# Nanobody substitutions against a peptidyl-prolyl cis-trans isomerase

The target was a peptidyl-prolyl cis-trans isomerase.

Target sequence: MGKNDKKPADKKDGGKSGGGKKGGKSESEDKGGKAKGAQSINVRHILCEKHGKKEEAMAKIRDGAKFDEVAREFSEDKARQGGSLGWKTKGSLDPKFEDVAFALATSSTSSPVIGEAKTEFGYHIIMVEGKK

Starting nanobody (VHH), numbered sequentially along the chain: QVQLVETGGGLVQPGGSLRLSCAASGFSIEDESMGWARQVPGKGLEWVSYISDLGYIYYQDSVKGRFTISRDNAKSTVYLQMNSLKPEDTAVYYCATDFTPALKPRVDVSWGQGTQVTVSS

The predicted pose of the binder on its target:
């Protein structure tokens, strides 16, 4: 009996599953039924064709600038919307972008959790504001 | 309500040129992201060119140097100038808004009805 559990890949909202106790332990886990997690994300990105420009944008985010404000300054896509792509359904995005985006925890533009992807259009800095 | 109407397609020999137009109504194209996609026979949709809300321009590698996207905000029109056309450019060309390079092309919202370009000798 270890522990169990389902994959925490965001299928559950933190509720519990399994009622029993354990020292030390424990922890966790799993029946692997539908392992898909969220079907849609509310996503923002910053697109830069050149690596150096993407690194400048990353540095501003690391220094505490808001993601949407950095997008307005640096992004070569959706800059006027602060990088917002709106709600996007799994399967509708470039695979390299999508794999990163659906794995990110939700966050806000003032305290973003970010990932990076490269597509044929350049370098993407990605954050997710919602999942459903 | 947003409407997009593509014109300017036709039959042309390899090496020729065409200029596609996309007339937009129901919204301001000023500061909008606009793009062209094409549906190649026997294949799906693919991106051709994109102009961002700040005027950054992207081209698919196979058309770079031959195609030019532009817009005329006063006429609410986006253009695709296509030079040095090849048989591989044969497709139905669609204008769209709400494009982003992060998406796969889709034939759903904000597309026009398309214009056929045929490049054949």
């Amino acid at each position: 009996m270890g522990k169990n559990d389902k994959k925490p890949a965001d299928k559950k909202d933190g509720g519990k599953s399994g009622g029993g106790k354990k020292g030390g332990k424990s922890e966790s886990e799993d029946k692997g039924g539908k392992a898909k997690g969220a079907q849609s994300i509310n996503v923002r990105h910053i697109l830069c064709e050149k690596h150096g420009k993407k690194e400048e944008a990353m540095a501003k985010i690391r220094d505490g600038a808001k993601f949407d404000e950095v997008a307005r300054e640096f992004s070569e896509d959706k800059a006027r919307q602060g990088g917002s792509l709106g709600w996007k359904t799994k399967g509708s995005l470039d695979p390299k972008f999508e794999d990163v985006a659906f794995a990110l925890a939700t966050s806000s533009t003032s305290s973003p959790v970010i990932g990076e992807a490269k597509t044929e259009f350049g370098y993407h800095i990605i954050m997710v504001e919602g999942k459903k | 309500q947003v409407q997009l109407v593509e014109t300017g397609g036709g039959l042309v020999q390899p090496g020729g040129s065409l200029r596609l137009s996309c007339a937009a109504s129901g919204f301001s194209i000023e500061d909008e992201s606009m793009g062209w996609a094409r549906q190649v026979p026997g294949k799906g949709l693919e991106w051709v060119s994109y102009i961002s809300d700040l005027g950054y321009i992207y081209y698919q590698d196979s058309v770079k140097g031959r195609f030019t996207i532009s817009r005329d905000n006063a006429k609410s029109t986006v253009y695709l100038q296509m030079n040095s056309l090849k048989p591989e450019d044969t497709a139905v060309y669609y204008c769209a808004t709400d494009f982003t390079p992060a998406l796969k092309p889709r034939v759903d919202v904000s597309w026009g009805q398309g214009t056929q370009v045929t490049v054949s000798s």

All structures and outcomes below were predicted by a structural model and, though plausible, were not verified by measurement.

Candidate 1. Under Y56→D + R106→S, predicted affinity held steady against the template (the best design so far, here the starting nanobody). In CDR2, D56 still touched target E76, as the tyrosine had, but brought two negative charges together. In CDR3, the short serine gave up the arginine's contact with target S92. The binder shifted its position, which may have absorbed these changes, and neither was kept.

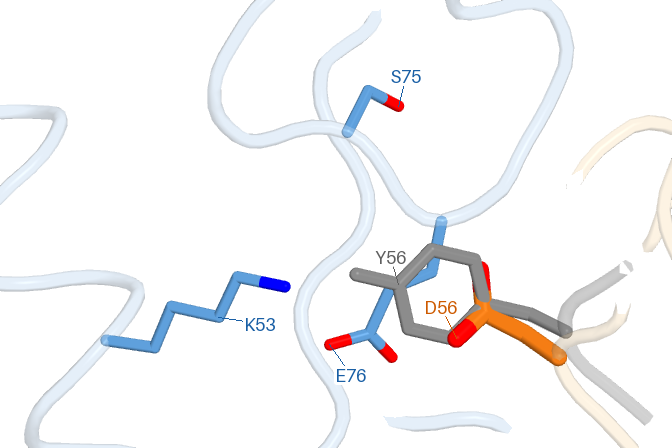
Y56→D beside target K53, S75 and E76, with the old side chain in gray, the new one in orange and target residues in blue. Each close-up shows one of several predicted models, with close polar atoms joined by dashes; the text goes by what most predictions agree on, which may be fewer bonds.

Candidate 2. The predicted affinity of the D31→S + L54→I variant, set against the template, came out even. Binder position 31, in CDR1, only grazed target R80, and as serine it also brushed Q81. I54 kept the leucine's contact with target A79 and reached R80 too. These small additions brought no evident benefit, and the template stayed.

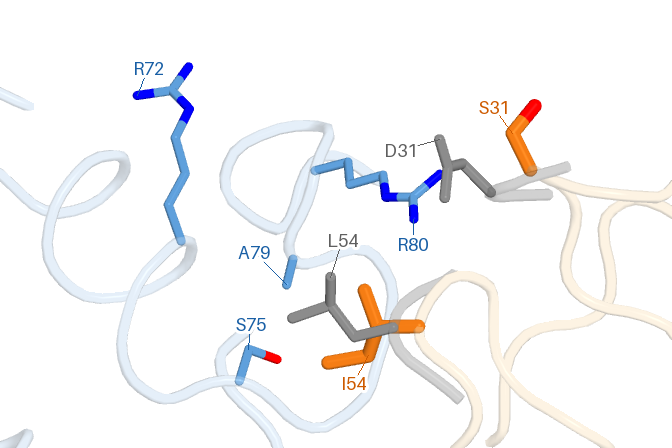
L54→I and D31→S with target R72, S75, A79 and R80.

Candidate 3. Relative to the template, D53→E + L103→Y seemed in the model to leave complex formation unaffected. The longer E53 still lay against target R80 and added hydrogen bonds to the backbone of K78 and A79, but approached the negative D77. Y103 hydrogen-bonded to target K88 and touched L93 in place of S92. Charge repulsion may have offset the new bonds, and neither substitution was retained.

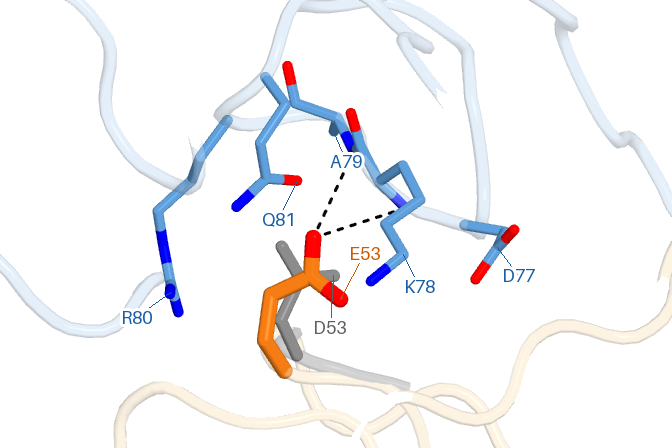
D53→E near target D77, K78, A79 and R80, with the old binder overlaid on the new pose.

Candidate 4. With T100→S + V107→E engineered into the binder, the target was predicted to find it a tighter partner. S100 preserved the hydroxyl's hydrogen bond to target D77 but lost the threonine's contact with L85, while binder L103 came away from target S92. Binder position 107 made no lasting contact before or after. The contacts did not explain the gain, and both substitutions entered the template.

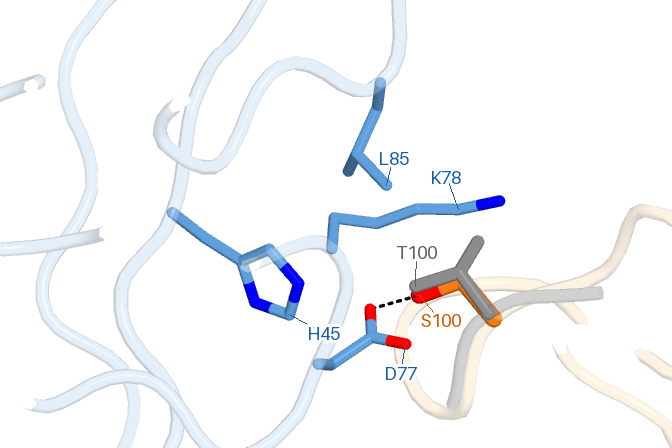
T100→S among target H45, D77, K78 and L85.

Candidate 5. Once Y58→L + L103→F was in place, the modelled binder held the target more tightly. L58 lost the tyrosine's hydrogen bond to target E76 and its contact with L47, settling against E49 and F121 as the binder shifted. Where L103 had touched only target K88, the phenylalanine also reached L85 and L93. Fuller coverage of that nonpolar patch was a plausible cause, although the substitutions were not tested apart. Both were carried forward.

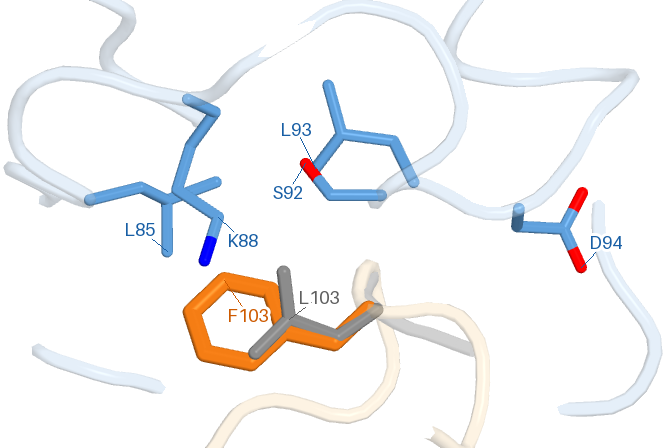
L103→F with target L85, K88, S92, L93 and D94.

Candidate 6. Of the two, the template and the F103→L + K104→P variant, the better predicted binder was the template. Returning to leucine cost the contact with target L85. P104 still rested on target S92 and L93, but proline has no backbone NH, and the lysine's main-chain hydrogen bond with S92 disappeared. Either loss could have accounted for the decline.

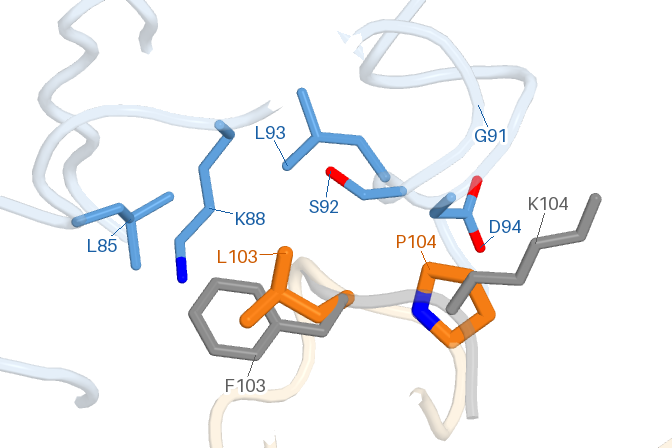
F103→L and K104→P alongside target L85, K88, S92 and L93.

Candidate 7. Under D53→Y + K104→N, computed affinity fell sharply. Binder D53 had formed a salt bridge with target R80, whereas the neutral tyrosine lay against that residue and hydrogen-bonded to its backbone. N104 kept the main-chain bond with target S92 and gained a bond to the G91 backbone, while binder R106 lost its hold on both. The missing charge pair and the disengaged arginine were both possible causes. The candidate was dropped.

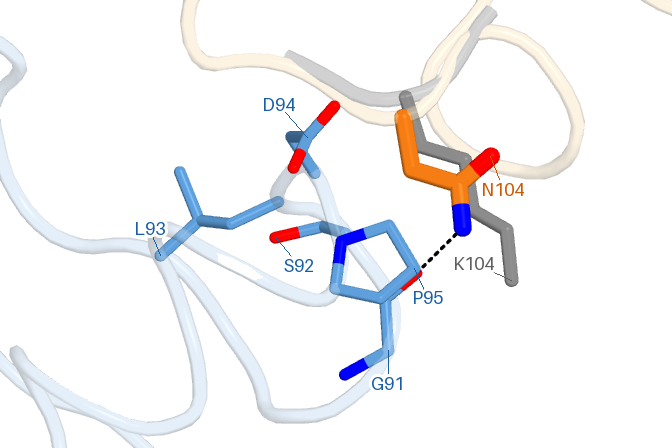
K104→N next to the target stretch from G91 to P95.

Candidate 8. The computed affinity of the L58→Y + R106→S variant came out level with the template's. The restored tyrosine stayed on target F121 and touched E120 instead of E49. S106 lost the arginine's hydrogen bond to the target G91 backbone and its contact with S92. Unless the effects cancelled, neither L58 nor R106 was essential to the binder, which pointed tentatively to F103 as the source of the gain in candidate 5. The template was unchanged.

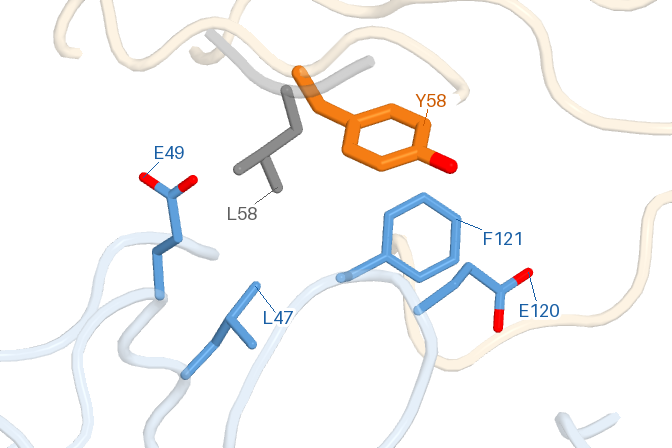
L58→Y with target L47, E49, E120 and F121.

Candidate 9. Relative to the template, S52→Q + Y56→E was predicted to disfavor complex formation strongly. The small S52 had only skimmed target E76, while glutamine pressed against E76 and D77 and bonded to the D77 backbone. E56 remained on target E76, and binder S33 gained a hydrogen bond to target K78. Crowding and added negative charge beside this acidic loop may have outweighed the new contacts, though aspartate at binder position 56 had been tolerated in candidate 1. The pair was discarded.

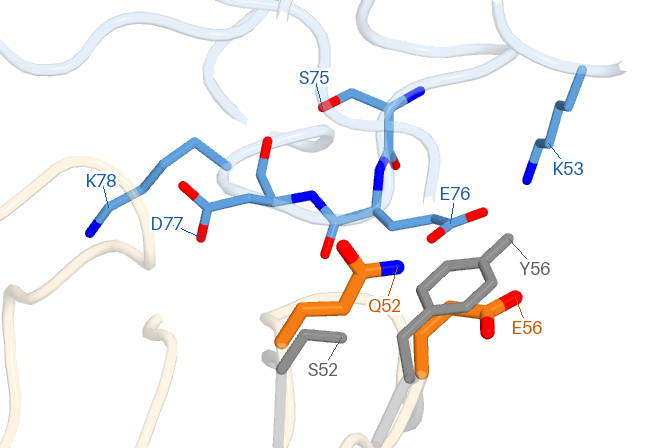
S52→Q and Y56→E beside target K53 and the loop from S75 to K78.

Candidate 10. With Y50→F + S100→N built into the binder, the target was expected to find it a far looser partner. In the template, the hydroxyls of Y50 and S100 both hydrogen-bonded to target D77. Phenylalanine removed one, and asparagine replaced the other with a larger amide. The variant could not be placed reliably on the target, so disruption of the grip on D77 remained an inference. The template stood.

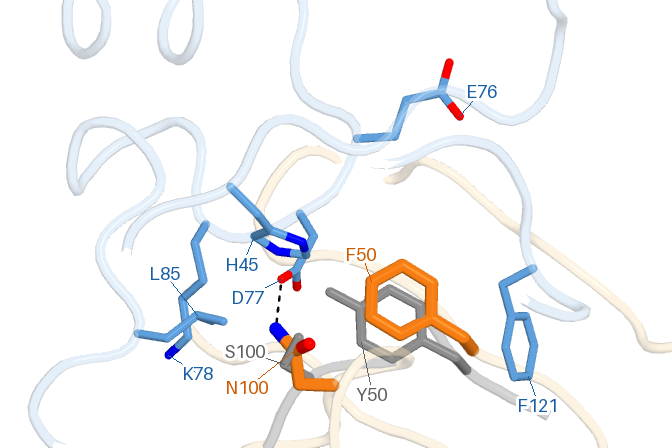
S100→N and Y50→F with target H45, E76, D77, L85 and F121.

Candidate 11. Once S52→R + R106→L was introduced, the binder was predicted to bind much more loosely. R52 lay against target E76 and D77 and bonded to the backbone of E76, which serine had hardly reached. L106 lost the arginine's contacts with target G91 and S92, although binder K104 picked up G91. Binder D31 also lost its salt bridge to target R80. Since replacing R106 had been tolerated twice, bulk at position 52 was the likelier problem. Neither substitution was kept.

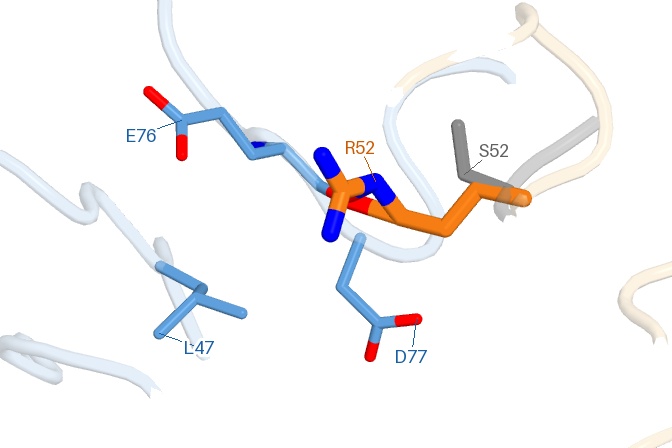
S52→R near target L47, E76 and D77.

Candidate 12. Between the template and the D98→Q + S100→K variant, the better modelled binder was the template by a wide margin. Binder D98 had formed a salt bridge with target K78, and S100 a hydrogen bond with target D77. No dependable structure emerged for the new complex. Lysine might seem a natural partner for aspartate, but it may have been too long for the space serine occupied.

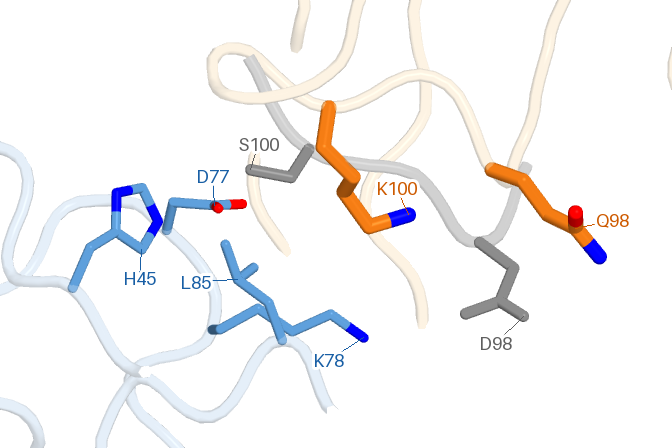
S100→K and D98→Q with target H45, D77, K78 and L85.

Candidate 13. Under E30→S + D98→N, predicted affinity went up. Binder position 30 had no stable contact in either form, and N98 gave up the salt bridge to target K78. Binder D31 also lost its salt bridge to target R80, and binder K104 its packing against target S92. These losses did not explain the improvement, though removing two negative charges might have eased the approach to the target's acidic E76 and D77. Both substitutions joined the template.

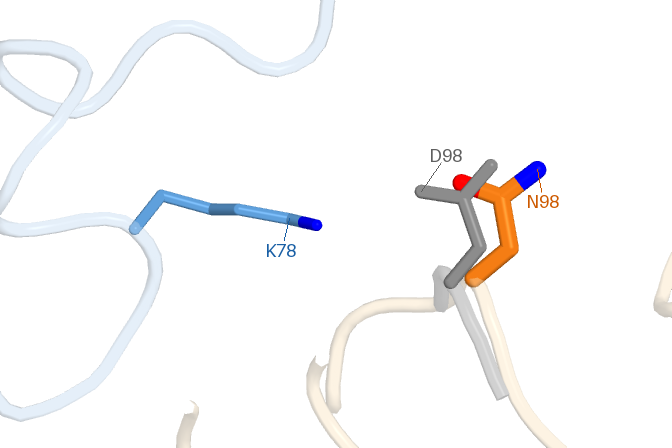
D98→N and target K78.

Candidate 14. The modelled affinity of the L54→K + D108→P variant, set against the template, came out behind. K54 touched target R80 as leucine had, but placed a positive side chain by another. Binder position 108 stayed clear of the target, yet nearby K104 gained contacts with target G91 and S92 while R106 lost its contact with S92. Repulsion or a proline-induced adjustment of CDR3 could have been responsible, and the pair was set aside.

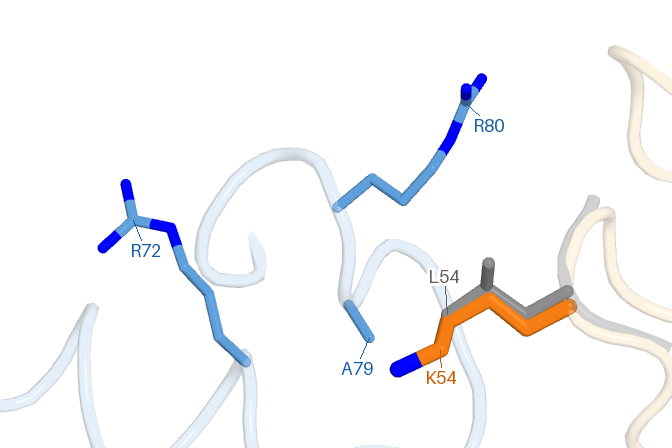
L54→K beside target R72, A79 and R80.

Candidate 15. Relative to the template, L54→Y + F99→Y appeared in the model to disfavor complex formation heavily. Y54 took over the leucine's contact with target R80. Y99 remained at the fringe of target D77 and K78 and now also grazed F121, while binder R106 slipped off target S92. Such modest changes did not explain so large a drop, although either bigger side chain may have fitted poorly. The template was retained.

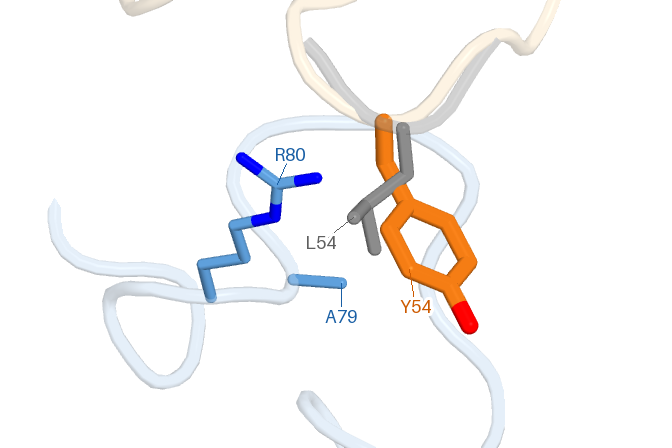
L54→Y with target A79 and R80.

Candidate 16. With Y50→W + S100→P engineered in, the target was predicted to find the binder a much looser partner. Both new residues lay against target L47, D77 and F121, but neither kept its hydrogen bond to D77. The binder moved, gaining hydrogen bonds from its S33, W47 and P101 to target D77, E120 and D94, respectively. Its D53 left target R80, its P101 left target L47, and its K64 lost a salt bridge to target E49. Surrounding a carboxylate with rings in place of hydroxyls probably cost more than the new bonds returned, and the candidate was not kept.

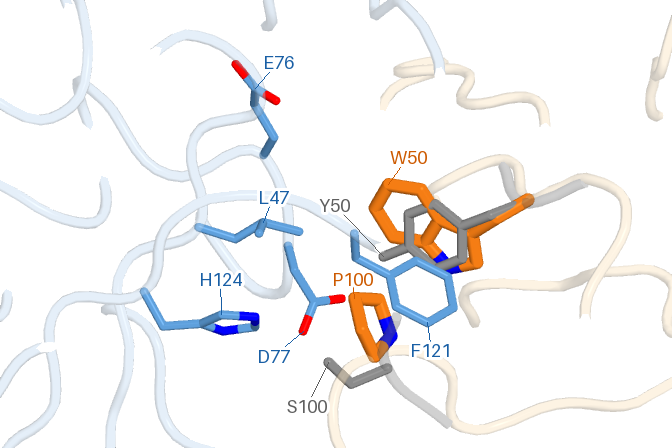
S100→P and Y50→W among target L47, D77, F121 and H124, with the old binder overlaid on the new pose.

The best design overall was candidate 13, which carried E30→S + Y58→L + D98→N + T100→S + L103→F + V107→E. It was predicted to bind far better than the starting nanobody, and its interface was modelled with confidence.

Final sequence: QVQLVETGGGLVQPGGSLRLSCAASGFSISDESMGWARQVPGKGLEWVSYISDLGYILYQDSVKGRFTISRDNAKSTVYLQMNSLKPEDTAVYYCATNFSPAFKPREDVSWGQGTQVTVSS

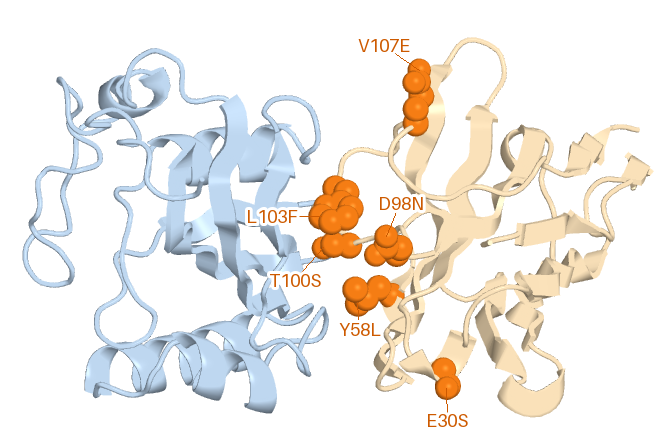
The whole final complex, with the target in pale blue, the binder in pale orange and side chains that differ from the start as orange spheres.

The predictions favored a binder that met target D77 with two hydroxyls, from tyrosine at position 50 and a small residue such as serine at 100. Nonpolar contacts lay alongside, with binder W47, L58 and P101 on target F121, and tyrosine was also tolerated at 58. Phenylalanine at 103 appeared to suit target L85, K88 and L93, while the backbones of binder A102 and K104 paired with target D94 and S92. At target R80, the favored designs offered an acidic residue at 53 and an aliphatic one at 54. They also carried neutral S30 and N98 and acidic E107, none with a steady target contact.

Because substitutions came in pairs, the features to avoid were inferred: loss of the hydroxyls at binder positions 50 and 100, long side chains at 52, tyrosine at 53, lysine or tyrosine at 54, and proline at 104. Extra hydrogen bonds or salt bridges alone were no reliable guide to tighter predicted binding.